Engineer: The binder covers a mostly helical surface on an HNH nuclease domain-containing protein from Pyxidicoccus fallax.

The target sequence is: MQRLAEVLPPFDPRSLEDGRSSTLVSLIRRQGQGMFRQDLLGAYDGRCALTGCGVPEVLEAAHLIPYRGRSTNHPRNGVLLRSDLHALFDQRLLSFDGRTYRARLDPSLKGTEYEELDGRKLRLPRERSLWPDVAALARRTG

The starting design, an 80-residue minibinder, is: SAERLKELWDQIKEIVLAILNIIENNGDPKEIKKYLKKILKVRKKMPKKDRKSVLKIYKLLKDMLKSYEERLKRAADDDD

Backbone model:
């Protein structure tokens, strides 16, 4: 096995230094992520879109298109997910069909506790205008 | 000078914080637009390197304003 020091990036204290620009960018992005989370919590009635879990501490706002900017923080570019499902989604082991709004699980998840979620329909917002965007879902599955 | 550049960056910081505070308190988007214009005025006084960094900040705040305006519009439509 490689030694840990051989695979880690070189330590550079300037990369750890808190610059004026990087501090402000971080604050702005944190605020935008907070707005995105608040919008999704409202749209999904505070519950995971797949399991119905209502424990806010484990709910995360998942981006469909992971780019930054206005379009990436819109509620239609997001789904409210339990944190473990968000992790599976980011790894593309969980996806959603844009025509049926049903979950698709990677075959590697067969035999796990996640298998029961395969084919399950998303709990969509009451407001249809807040439903996940079909084109954004399609890009996620491609 | 370093002192002058710090003063300009302090102005940028104060404007950014003012915008974020307006958004947090559901304030008037017109006030955010005024602050965005002020960022561009401060930017003009800065060195070339710093102007690029401030432009990035400006663009992020513009995107946030658009999202904020859309959020406010959705809230108004829900009152129907």
């Amino acid at each position: 096995m490689q030694r840990l020091a051989e695979v880690l990036p070189p330590f550079d204290p300037r990369s750890l230094e808190d610059g004026r620009s990087s501090t402000l960018v971080s604050l702005i992005r944190r605020q935008g992520q907070g707005m995105f989370r608040q919008d999704l919590l409202g749209a999904y009635d505070g519950r995971c879109a797949l399991t119905g879990c209502g424990v806010p501490e484990v709910l995360e706002a998942a981006h469909l298109i992971p780019y930054r900017g206005r379009s990436t923080n819109h509620p239609r570019n997001g789904v409210l997910l339990r944190s473990d499902l968000h992790a599976l989604f980011d790894q593309r082991l969980l996806s959603f069909d844009g025509r049926t709004y049903r979950a698709r699980l990677d075959p590697s998840l067969k035999g796990t506790e996640y298998e029961e979620l395969d084919g399950r329909k998303l709990r969509l917002p009451r407001e249809r205008s807040l439903w996940p965007d079909v084109a954004a879902l399609a890009r996620r599955t491609g | 000078s370093a002192e002058r550049l710090k003063e300009l960056w302090d102005q940028i910081k104060e404007i950014v914080l003012a915008i974020l505070n307006i958004i947090e308190n559901n304030g008037d988007p017109k006030e955010i637009k005024k602050y965005l214009k002020k960022i561009l005025k401060v930017r003009k006084k800065m060195p070339k390197k710093d102007r690029k960094s401030v432009l990035k900040i400006y663009k992020l705040l513009k995107d946030m304003l658009k999202s904020y305006e859309e959020r406010l519009k959705r809230a108004a439509d829900d009152d129907d």

Analyst: The binder's first and third helices lie across the target's nonpolar L24, V25, L27, I28 and M35, with charged residues such as R20 and D39 nearby. All structures and outcomes here are computed, and none has been measured.

Engineer: Taking that design as the template, what does E24T/D63E do?

Analyst: Binder E24 grazes target Q31, and binder D63 rests against target G69 and R70. Predicted binding is essentially unchanged, so the template stays. T24 hydrogen-bonds to Q31 and E63 to the R70 backbone, but such bonds may merely replace ones to water.

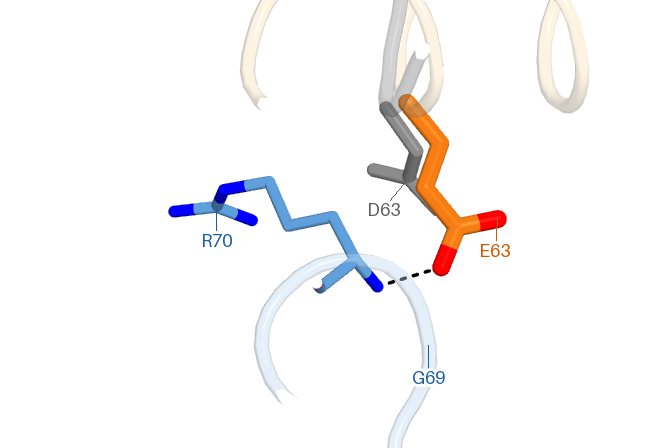
D63E beside target G69 and R70, with the old side chain gray, the new one orange and target residues blue. The close-ups each come from a single predicted structure, whose polar contacts are dashed; the discussion ignores those that don't recur across predictions.

Engineer: What about V16M/S53F/L60A?

Analyst: V16 touches target L24 and I28, S53 skims target S21, and L60 meets target V25. This candidate is predicted to bind far worse. No reliable bound arrangement emerges; enlarging two side chains while shrinking another may spoil the fit.

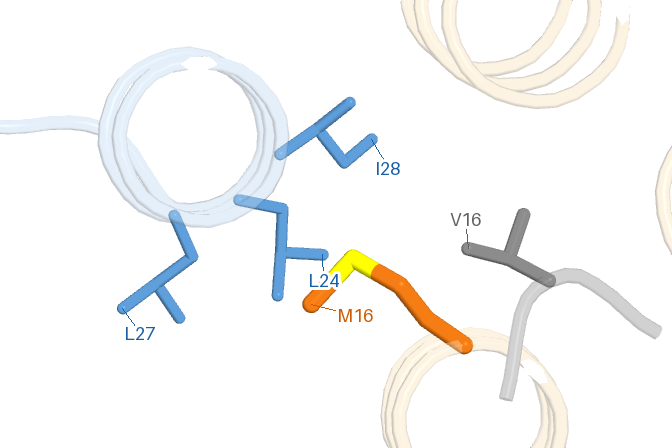
V16M with target L24, L27 and I28.

Engineer: And W9E/K56M/D63N?

Analyst: W9 spans target R20, S21 and L24, K56 touches target V25 near R29, and D63 meets target G69 and R70. Predicted binding is weaker. E9 holds no steady contact and M56 only brushes V25, although N63 makes a backbone hydrogen bond with R70. Losing tryptophan's broad surface is a plausible cause.

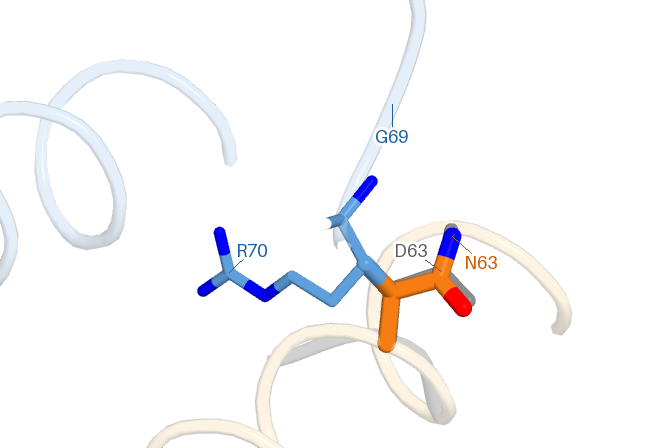
D63N near target G69 and R70.

Engineer: How does K56E/L60T fare?

Analyst: Both original residues touch target V25, and K56 puts a positive charge near target R29. The pair is predicted to impair binding. E56 keeps V25 and T60 shifts to target I28, while binder W9 and I23 lose target L24 and M35, respectively. Poorer packing may outweigh any relief from repulsion.

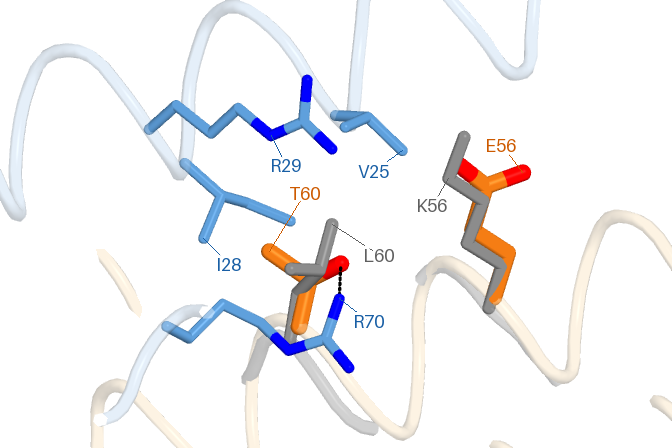
K56E/L60T with target V25, I28, R29 and R70.

Engineer: What happens with W9D/M64K?

Analyst: W9 covers target R20, S21 and L24, while M64 nestles among target I28, Q31 and M35. The predicted loss is large, and the binder cannot be placed with confidence. Charged groups probably pay heavily for shedding water at these sites.

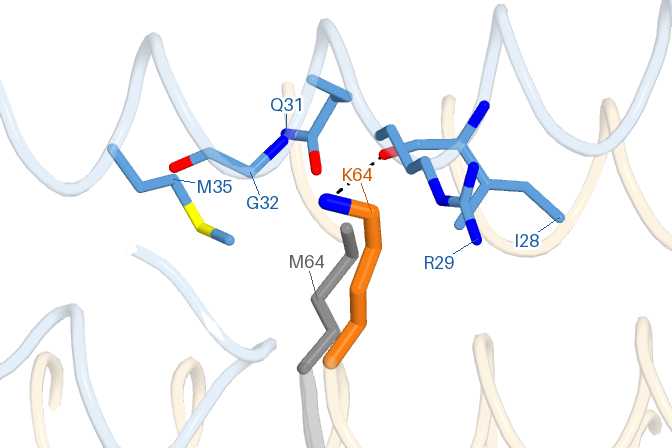
M64K among target I28, Q31, G32 and M35.

Engineer: And with K13E/L60I/R74K?

Analyst: K13 leans on target L24, L60 on target V25, and R74 forms a salt bridge with target D39 while touching P75. The candidate is predicted to bind worse. Binder E13 and D10 gain salt bridges to target R20, and I60 adds target I28, but K74 loses D39 and binder I23 leaves target M35. Those losses may outweigh the additions.

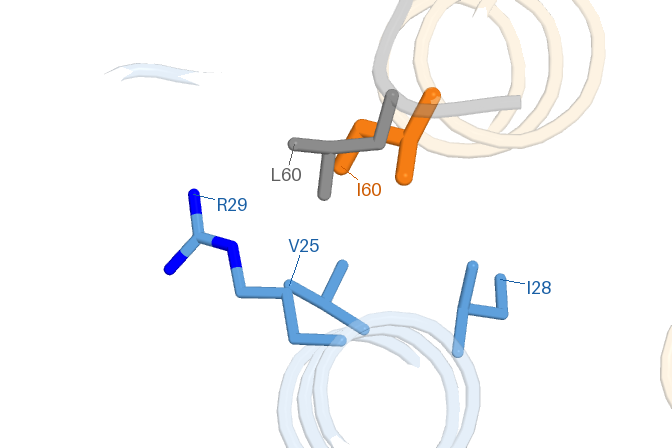
L60I beside target V25, I28 and R29.

Engineer: What does K6Q/M46L do?

Analyst: K6 lies against target R20, and M46, in a loop, has no lasting target contact. Predicted binding holds about level, so neither is kept. Q6 hydrogen-bonds to R20 and binder K49 pairs with target E17, while binder R74 loses target P75. These exchanges may be minor or may cancel.

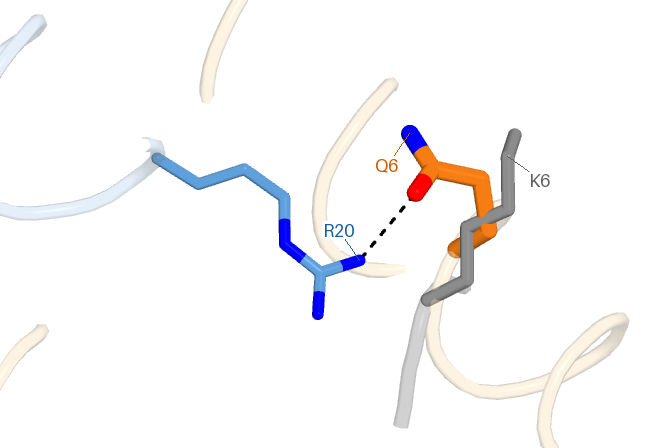
K6Q next to target R20.

Engineer: How about E24Y/I57N/S67E?

Analyst: I57 sits against target L24, while E24 and S67 lightly touch target Q31 and M35, respectively. Predicted binding is far weaker, with no trustworthy complex to inspect. A polar asparagine facing the nonpolar patch is one suspect, though either other substitution could contribute.

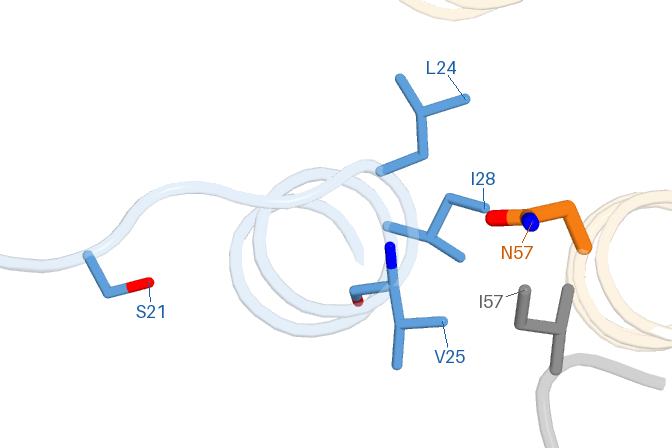
I57N with target S21, L24, V25 and I28.

Engineer: And L20F/E24N?

Analyst: L20 contacts target L27 and Q31, and E24 just reaches Q31. This is a predicted gain, and the candidate becomes the template. F20 adds target I28 and N24 hydrogen-bonds to Q31, although binder V16 and Y68 lose target L24 and M35, respectively. The ring may fill the surface better. T24 also bonded to Q31 in a candidate with no gain, which points toward F20 without isolating it.

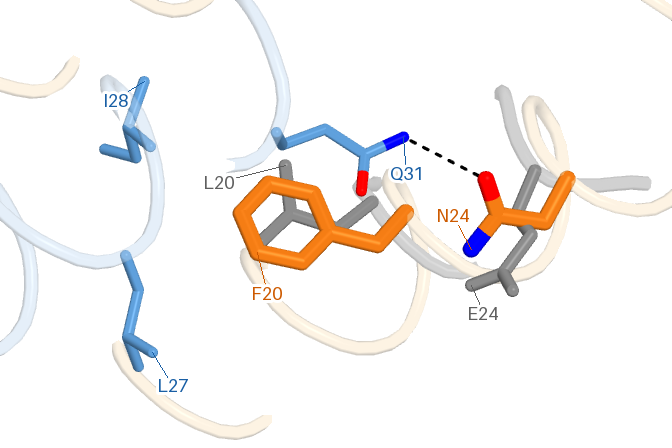
L20F/E24N beside target L27, I28 and Q31.

Engineer: From this template, what does V16K/L61K/R74K do?

Analyst: L61 presses on target I28, which V16 now only grazes, and R74 pairs with target D39. The set is predicted to impair binding severely. The binder's placement becomes uncertain, plausibly because two lysines face nonpolar I28.

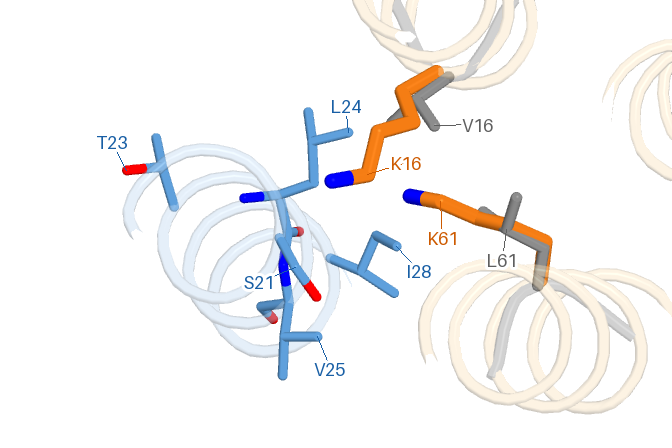
V16K/L61K, laid onto the template's pose, with target L24, V25 and I28.

Engineer: What about N24H/L60F/D63Q?

Analyst: N24 bonds to target Q31, L60 now touches target V25 and I28, and D63 skims target R70. The result is a large predicted loss, without a dependable arrangement to explain it. Phenylalanine may be too bulky at binder position 60, but its effect is not separated from the others.

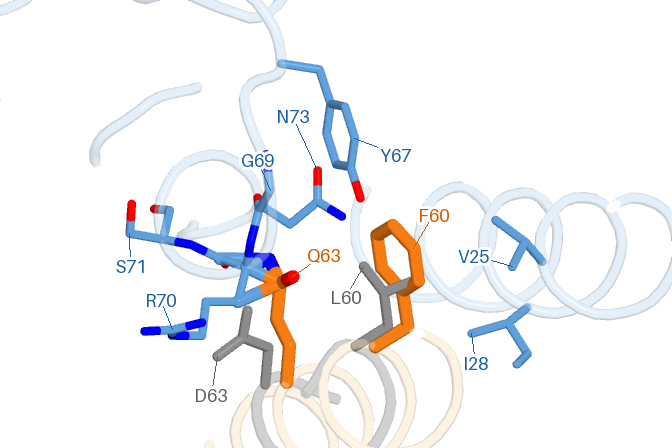
L60F/D63Q with target V25, I28, G69 and R70.

Engineer: And I32V/K59E?

Analyst: Neither I32, on the binder's second helix, nor K59 touches the target consistently. There is no appreciable predicted change, and the template stays. The replacements make no steady contact either, which probably explains it.

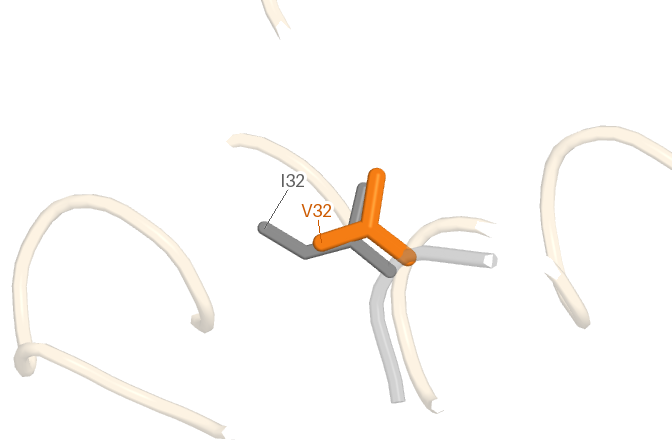
I32V, with no target residue close enough to draw.

Engineer: How does K56F/K59E/S67L fare?

Analyst: K56 sits near the like charge of target R29, K59 has no steady partner, and S67 brushes target M35. This candidate is predicted to bind far better, and all three substitutions enter the template. F56 rests on target V25, L67 meets target N73 and H74, and binder E70 gains a hydrogen bond to H74. Added packing and less repulsion are likely reasons. E59 still lacks a steady contact, so F56 and L67 probably matter more, in unknown shares.

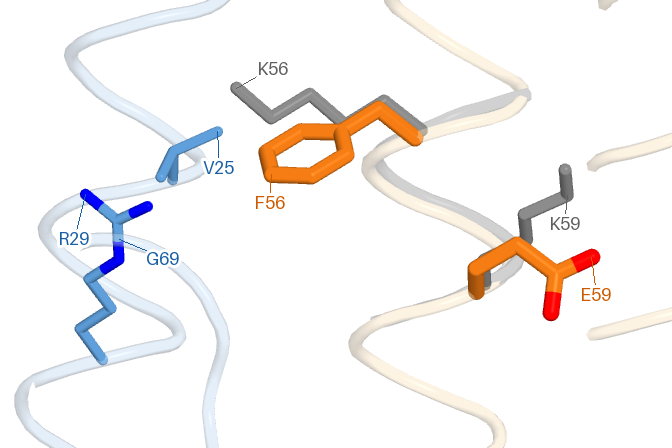
K56F/K59E with target V25, R29 and G69.

Engineer: What happens with K13E/F20L?

Analyst: K13 touches target L24, and F20 covers target L27, I28 and Q31. Predicted binding is weaker. L20 gains a backbone hydrogen bond with Q31 but gives up I28, while binder E13 and D10 again form salt bridges to target R20. This fits a useful role for the ring, although K13E, present in an earlier predicted loss too, may itself cost something.

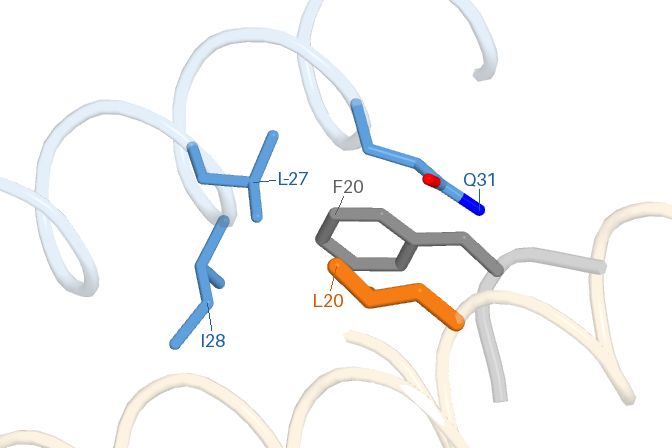
F20L beside target L27, I28 and Q31.

Engineer: And with F20V/D50W/R74K?

Analyst: F20 has those same partners, D50 lies near the negative target E17, and R74 engages target D39 and L130. The candidate is predicted to bind much worse. W50 reaches target D18, but V20 retains only Q31, K74 loses the D39 salt bridge, and binder L60 slips off I28. Reduced central packing and the missing charge pair probably both hurt.

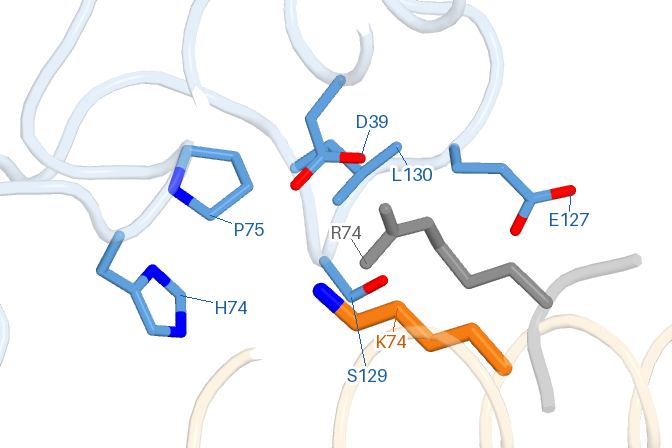
R74K near target D39, P75, E127 and L130.

Engineer: What does K6Q/I12F/M64Y do?

Analyst: K6 touches target R20, I12 target L24, and M64 target I28, Q31 and M35. Together they are predicted to impair binding. Q6 bonds to R20, F12 keeps L24, and Y64 trades Q31 for target G32 and a hydrogen bond to target N73. Meanwhile binder F20, L60 and L67 lose target L27, V25 and N73, respectively, suggesting that the added rings displace their neighbors.

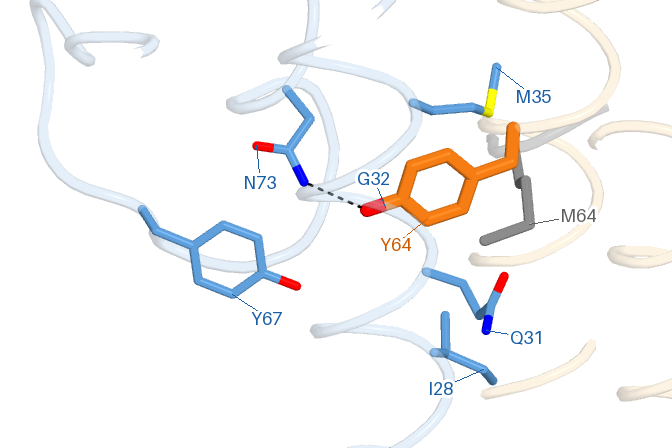
M64Y among target I28, G32, M35 and N73.

Engineer: Which design comes out best overall?

Analyst: The one carrying L20F/E24N/K56F/K59E/S67L, which is predicted to bind far better than the start and has a confidently modelled interface.

Its sequence is: SAERLKELWDQIKEIVLAIFNIINNNGDPKEIKKYLKKILKVRKKMPKKDRKSVLFIYELLKDMLKLYEERLKRAADDDD

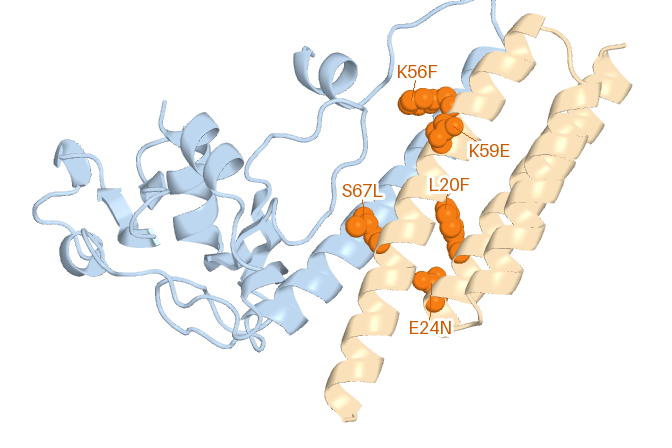
The whole final complex, with the target pale blue, the binder pale orange and side chains that differ from the start as orange spheres.

Engineer: So what does this target want from a binder?

Analyst: The predictions favor a closely fitted nonpolar face over target L24, V25, L27, I28 and M35. On the binder, that means aromatic rings at W9, F20 and F56, with aliphatic side chains at V16, I57, L60 and L61 and a flexible methionine at 64. Binder L67 extends the packing to target N73 and H74. Around that face, the favored design pairs binder N24 with target Q31, binder E70 with target H74, and binder R71 and R74 with target D39. Lysine at binder position 74 never shows that salt bridge.

The predictions disfavor candidates that put charged or polar groups at binder positions 9, 16, 57, 61 or 64, shrink F20, or add rings at 60 or 64. Every candidate replacing L60 is a predicted loss, and extra hydrogen bonds or salt bridges to target R20 bring no evident benefit. Because the substitutions all come in groups, these preferences for single positions remain inferences.